User: A phenylalanine near the end of one of the target's helices catches my eye, because a tryptophan on the binder lies against it. Which proteins are these?

Expert: The target is prephenate dehydrogenase from Parashewanella, or possibly one domain of it, and the binder is a 74-residue minibinder. Everything here, structures and outcomes alike, is computed; nothing has been measured in an assay.

Target sequence: MSYQKVLEQIHQNLQLAYRKAIDLDSQLDGLKQEGKGKFSQIFNEDMGFVTKSNRFKPYVLELVEEFEELKQMPNLAESDITEIVARLGVVLQTQQAFKQQVK
Starting binder sequence: MSLLERIFSGFSPDDLETVLTIFEIYYPLFDVVMKKAKNPEERERKAQELVRALLRNIRRVLEASRRWRERNRR

Computed backbone of the complex, before any changes:
């Protein structure tokens, strides 16, 4: 049994998160230039990220790096998959909430 | 609207989009894990573990949405 279809779904959603991160980070840069505020870290420490950033792209890249390591694991477990999916879901949801707020 | 969407009718449409994305990933994961199970007892145990993981994941997503909205209120 192969996790190939699961990994393909994760990859597609990482690509989506990356494209959204570029767009949203550009909007954040625009807000900063207008002096309309500053944003603290996107995610608090209890969200499981090592990255600490006020932009989305670094967080997505952390997940991409973990995904690449996961694909190379000889004994990939369900828990490895469910954990990365949880953080990916949090990223996607926060991107969505930010998009609605900025409009 | 799916039965799942009706159960979660208290959530915003944006929350549902992410939740549905999580389901789309879990569907093929469920398929693989069920096919790997050696017997009906193991299959049931693995199914329960996956359902718990899915619900925890959904809770984390909804909690992230709530935290973001709270940071932007006063």

User: So which residues are those two, and what surrounds them?

Expert: The phenylalanine is the target's F98, and the tryptophan is the binder's W68, which also touches the target's T94 and A97 and hydrogen-bonds to Q101. The binder uses two helices. Helix 2 lays I25, L29, V32 and V33 along the target, while helix 3 brings W68 together with charged residues: K46 pairs with the target's E78, R60 with E83 and R67 with D46. This starting design is the first incumbent, and each step is judged against the incumbent of the moment.

User: The first step combines two mutations, I22T on helix 2 and A64M on helix 3. What happens?

Expert: Predicted affinity decreases, so the incumbent stays. I22 only grazes the target's G89, and T22 only grazes V85. At 64, alanine sits against V90, and the longer methionine reaches Q93 as well. Meanwhile W68 loses its hydrogen bond to Q101. That loss may contribute, but the mutations arrive together, so neither can be blamed alone.

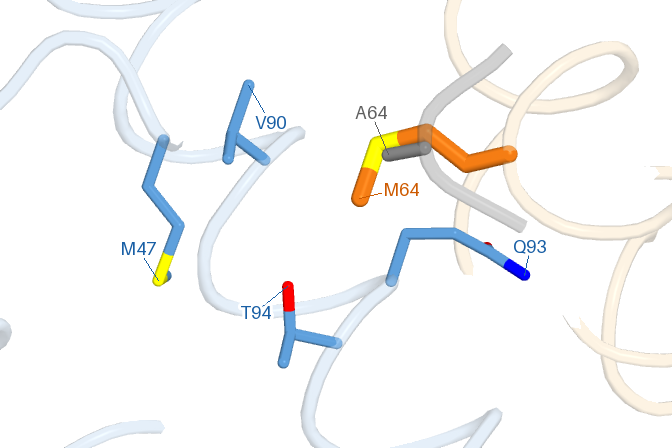
A64M, with the old side chain in gray, the new one in orange and the target's M47, V90, Q93 and T94 in blue. Each close-up shows one of several predicted models, with close polar atoms joined by dashes; only those that persist from model to model count as bonds in the text.

User: Next is K46R, on helix 3. Does arginine do a different job from lysine here?

Expert: Predicted binding is unchanged, and the incumbent keeps its lysine. K46 forms a salt bridge with the target's E78, and R46 forms the same one. Both side chains are long and positively charged, which probably explains why the swap is neutral.

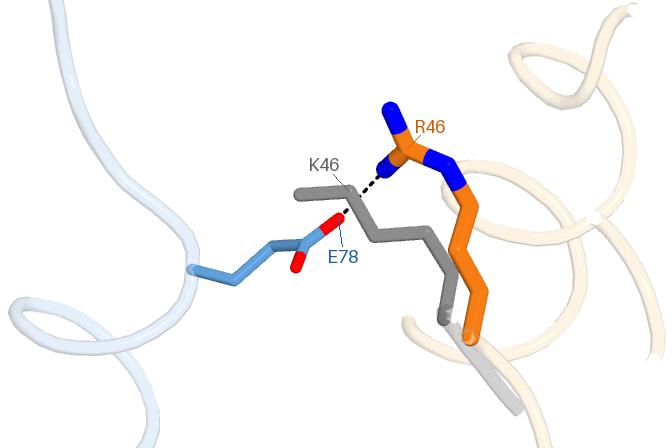
K46R beside the target's E78.

User: What about R67Q, further along helix 3? It removes a charge.

Expert: It makes no real difference to predicted affinity, so R67 stays in the incumbent. The arginine has a salt bridge with the target's D46; the glutamine gives that up and merely brushes N44 and M47. The contacts alone would suggest a loss, and they don't explain why none is predicted.

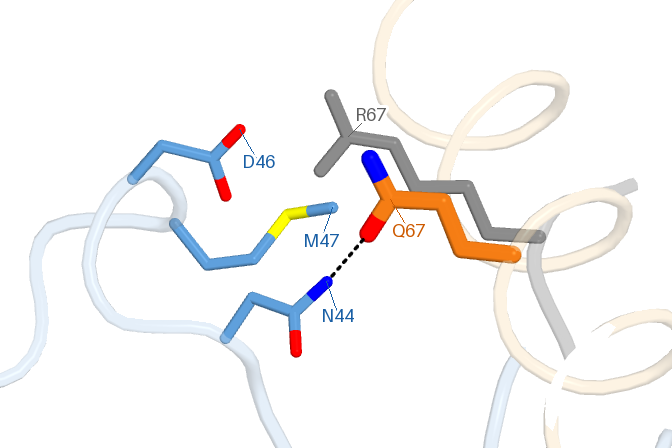
R67Q near the target's N44, D46 and M47.

User: R71F puts an aromatic ring near the end of helix 3. How does that fare?

Expert: It performs about as well as the incumbent in silico, and isn't carried forward. R71 hydrogen-bonds to the target's S40 and, through its side chain, to the backbone of Q41 and I42. F71 loses all of that but rests against F39, as W68 now does too, while W68 drops its bond to Q101. Perhaps the new aromatic contact makes up for the lost polar ones.

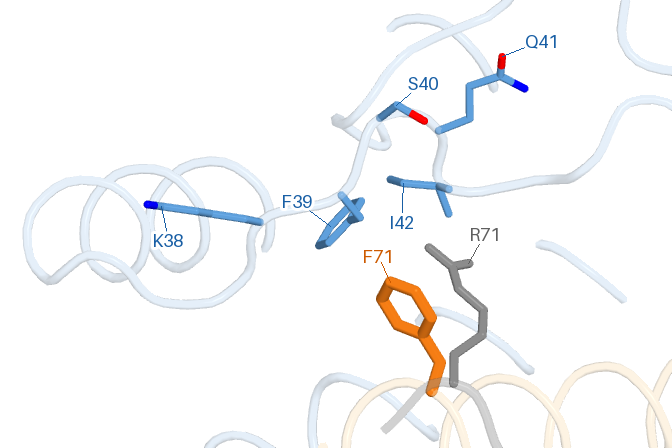
R71F near the target's K38, F39, S40, Q41 and I42.

User: Now R67Q returns, this time with N72T, one residue after R71. What do the two do together?

Expert: The pair outperforms the incumbent in silico and replaces it. Q67 now hydrogen-bonds to the target's N44 and D46. N72 had only skimmed Q101, whereas T72 hydrogen-bonds to it and also touches F39. Nearby, A64 gains contact with M47 and W68 with F39, though R71 loses its bond to S40. Since R67Q alone was neutral, the gain seems to need N72T, either by itself or in partnership with Q67.

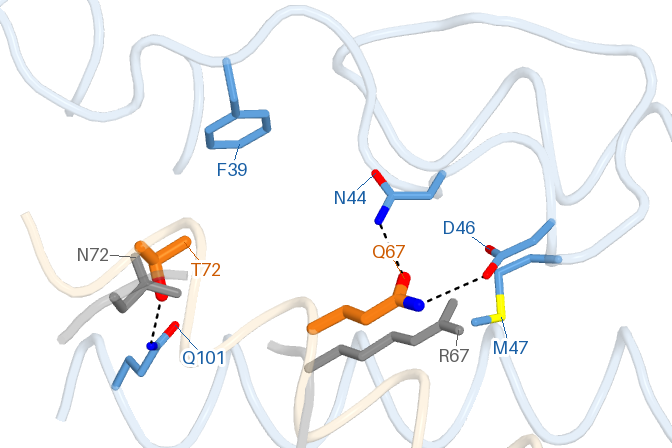
R67Q and N72T with the target's F39, N44, D46, M47 and Q101.

User: From that new incumbent, the next step makes I25V on helix 2 and R60K on helix 3. Both look conservative. Are they?

Expert: Not as a pair: the design is predicted to bind worse, and the incumbent stays. V25 still meets the target's V85 and also touches Q9 and I10. R60 has a salt bridge with E83, a side-chain hydrogen bond to the backbone of M47 and contact with A86; K60 keeps only a glancing touch on V90. Elsewhere, K36 loses its hydrogen bond to Y3. The weakened contacts at 60 are a natural suspect, but this step can't separate the two mutations.

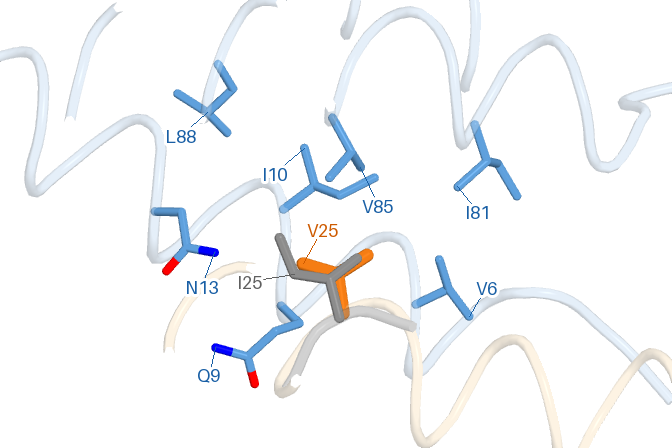
I25V among the target's V6, Q9, I10, N13, I81, V85 and L88.

User: N57D alters just a few atoms, in the middle of helix 3. Does so small a change matter?

Expert: Yes, a great deal: predicted affinity decreases sharply, and N57 stays. Asparagine and aspartate both lie against the target's A86, so the direct contact looks preserved. Around it, T18 loses G89, A64 loses M47 and R60 loses its bond to the backbone of M47. The likeliest reason is the negative charge, which replaces a neutral side chain at a close contact, though the contacts don't fully account for so large a drop.

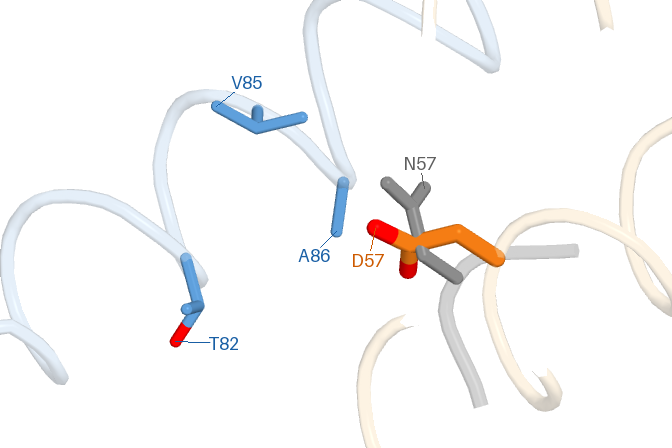
N57D near the target's T82, V85 and A86.

User: K46R is tried again, now on the improved incumbent. Does the new background change the answer?

Expert: No, predicted binding is again unchanged, and K46 remains. The salt bridge with the target's E78 survives the swap. D15 gains contact with Q93, while K35 and K36 lose theirs with M1, with no clear effect. Once more, a positive charge at 46 seems to be what counts, whichever residue carries it.

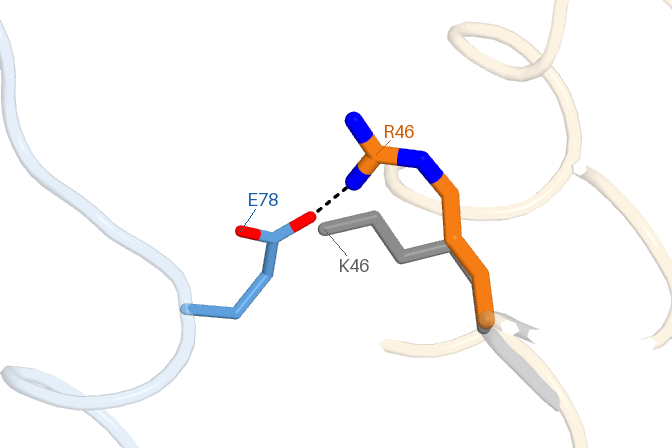
K46R and the target's E78, in the newer incumbent.

User: The next step pairs L50K with V61I, both on helix 3. What comes of it?

Expert: It is predicted to bind far worse, and the incumbent is kept. L50 only skims the target's T82, while V61 sits against G89 and Q93. With both mutations the modelling doesn't settle on a reliable placement for the binder, so no new contacts can be read. The cause can't be assigned to the added charge at 50, the bulkier side chain at 61 or the two combined.

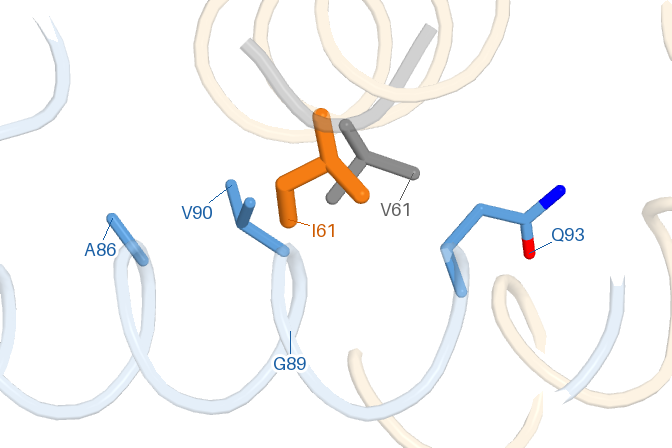
V61I near the target's A86, G89, V90 and Q93.

User: Then V32A on helix 2 comes with N57Q on helix 3. One side chain shrinks and the other grows. How do they do?

Expert: The double mutant underperforms the incumbent in silico and is dropped. V32 touches the target's S2 and Y3, while A32 keeps only Y3. Q57 holds on to A86 and adds V85, yet T18 loses G89, and K35 and K36 lose M1. Lost nonpolar surface at 32 may play a part, but the step doesn't show which mutation matters.

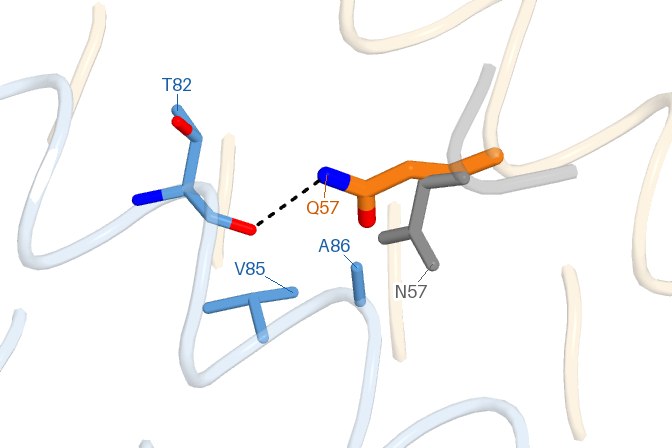
N57Q near the target's T82, V85 and A86.

User: R60K is now made alone. What does that tell us?

Expert: Predicted affinity is about the same, and the incumbent keeps R60. Lysine again gives up the salt bridge with the target's E83 and the bond to M47's backbone, leaving light touches on D46, M47, A86 and V90. The arginine also sits close to the target's R87, a like charge, so its contacts may bring less net benefit than they appear to. The result shifts suspicion for the earlier paired loss towards I25V, or towards the combination.

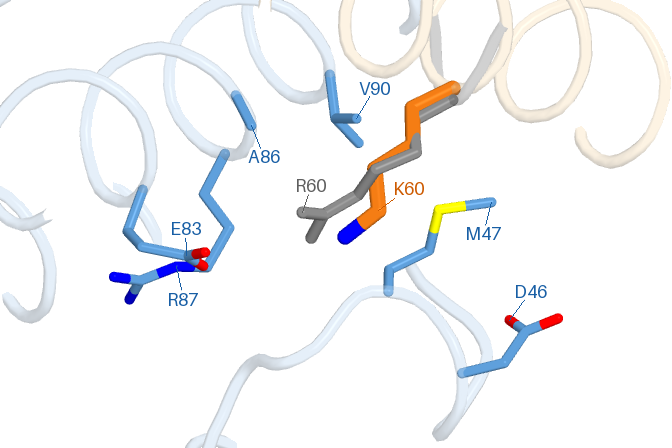
R60K among the target's D46, M47, E83, A86, R87 and V90.

User: What does proline do at 71, in R71P?

Expert: Predicted binding is reduced, so R71 stays. In this incumbent its side chain hydrogen-bonds to the target's N44 and to the backbone of Q41 and I42. P71 makes no lasting contact with the target, T72 loses its bond to Q101, and A64 loses M47 and V90. Phenylalanine was neutral here in the earlier background, perhaps because it found a new partner in F39; proline finds none.

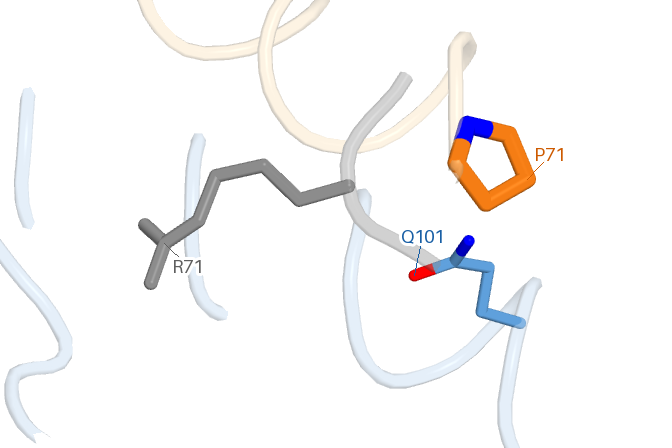
R71P near the target's Q101, with the old binder laid onto the new pose.

User: A64D places an acid on helix 3. Could it find a polar partner?

Expert: It does find one, but the design is still predicted to bind worse, and A64 is retained. D64 hydrogen-bonds to the target's T94 and stays against V90, but loses M47. The probable reason is that a charged side chain suits the nonpolar surface of M47 and V90 poorly, and one hydrogen bond doesn't make up for that.

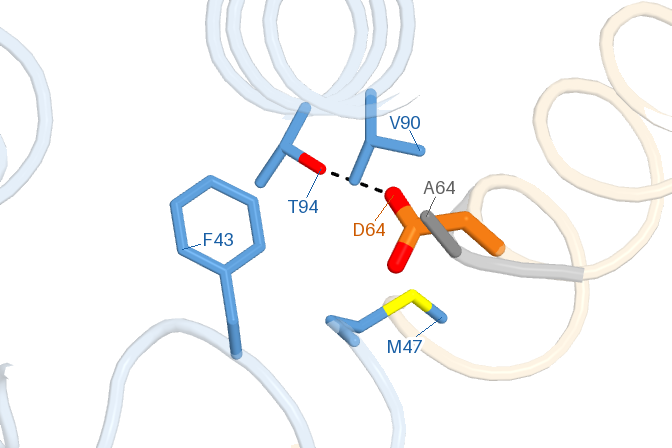
A64D near the target's F43, M47, V90 and T94.

User: T18A, on helix 2, removes a side chain that hydrogen-bonds to the target's Q93. What is the effect?

Expert: Predicted affinity increases, and A18 enters the incumbent. The hydrogen bond goes, but alanine sits against the target's G89, L92 and Q93. Neighbours gain too: E17 forms a salt bridge with K20, T21 reaches N13 and D14 reaches A97. A small nonpolar side chain probably suits this close spot beside G89 and L92 better than a polar one.

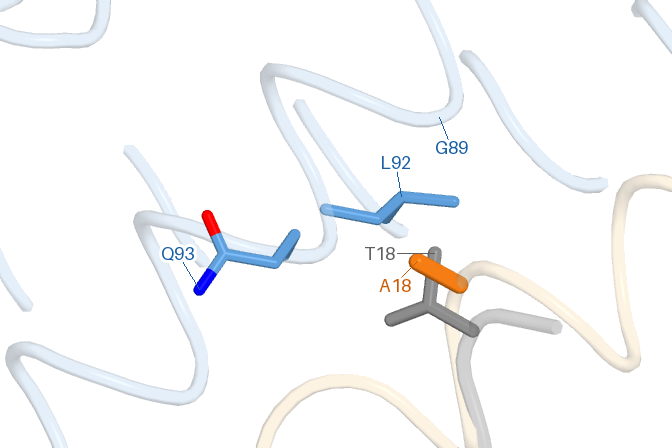
T18A near the target's G89, L92 and Q93.

User: V33R, also on helix 2, faces the target's E78. Is a positive charge useful there?

Expert: The prediction is much worse binding, and V33 stays. R33 does form a salt bridge with E78, but K46 loses its own with the same residue, and A53 loses T82. It looks as though the arginine competes for a partner that is already taken, at the price of valine's nonpolar contact.

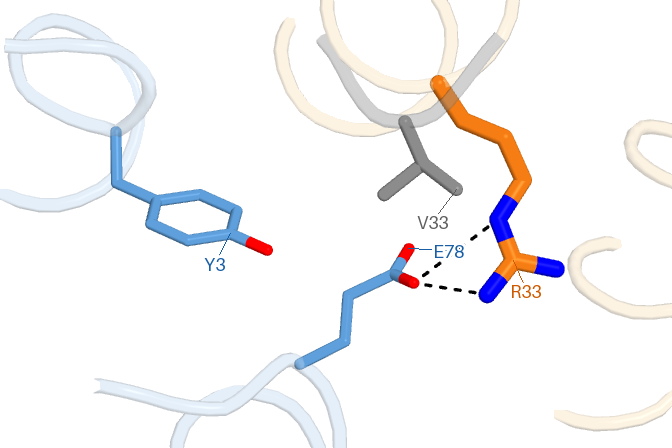
V33R near the target's Y3 and E78.

User: The next step joins E17L and V32A, both on helix 2. Where does that land?

Expert: Level with the incumbent in predicted affinity, so neither mutation is adopted. L17 swaps the salt bridge with the target's K20 for faint touches on K20 and Q96. A32 keeps Y3 but loses S2, and A18 loses L92. The contacts mostly shrink without a predicted penalty, which they don't explain; two opposing effects could also be cancelling.

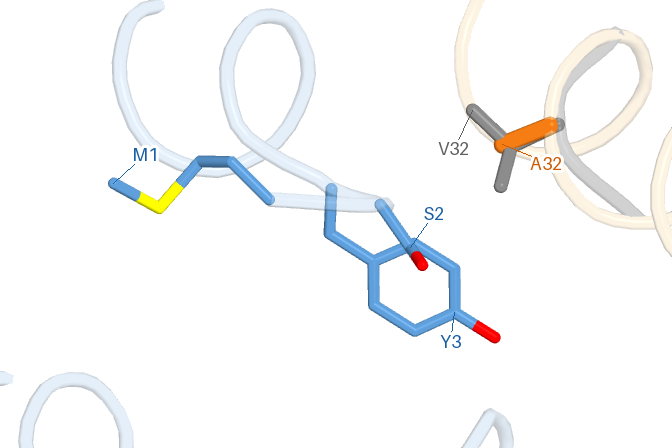
V32A near the target's M1, S2 and Y3.

User: Which design is best overall, then?

Expert: The incumbent carrying R67Q, N72T and T18A, which is predicted to bind far better than the starting design.

Final binder sequence: MSLLERIFSGFSPDDLEAVLTIFEIYYPLFDVVMKKAKNPEERERKAQELVRALLRNIRRVLEASRQWRERTRR

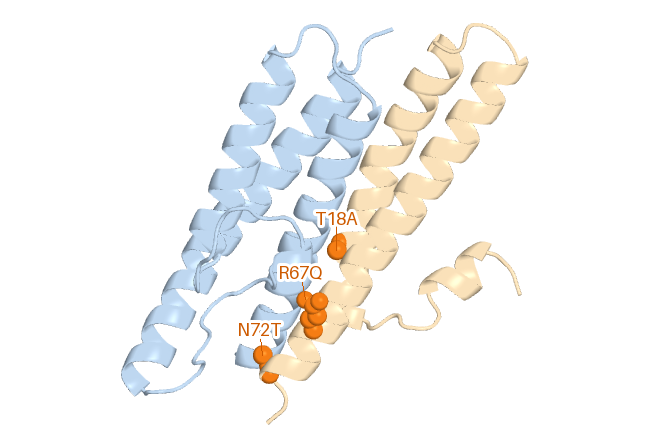
The whole final complex, target in pale blue and binder in pale orange, with the side chains that differ from the start as orange spheres.

User: What does this target want from a binder?

Expert: The predictions favor two helices with a mostly nonpolar face and polar or charged residues at chosen points. On helix 2, position 18 wants to be small and nonpolar, beside the target's G89 and L92. Position 33 should stay nonpolar, because arginine there disturbs the pairing between K46 and E78. I25 and L29 supply further nonpolar contact. I25V is doubtful, having failed only in company, and V32A remains open, since its two pairings gave different results.

On helix 3, position 46 needs a positive charge for E78, and lysine and arginine serve equally. Position 57 should avoid a negative charge; glutamine there is unresolved. Position 60 accepts arginine or lysine. Position 64 favors small, uncharged alanine against M47 and V90: aspartate hurts, while methionine was tested only alongside I22T. L50 and V61 are best left alone, though only their joint change was tried.

Towards the end of helix 3, W68 spreads over F39, I42, T94, A97 and F98 and hydrogen-bonds to Q101. It was never mutated, so its importance is inferred from contacts alone. Threonine at 72 supports it by meeting F39 and Q101, and glutamine at 67 works well alongside. Position 71 wants a side chain that can reach the target's F39 to N44 loop, by hydrogen bonds or aromatic contact, and proline should be avoided.

The broader lesson is that a new hydrogen bond or salt bridge isn't automatically a gain. D64 and R33 each made one and were predicted to bind worse, while A18 gave one up and was predicted to bind better.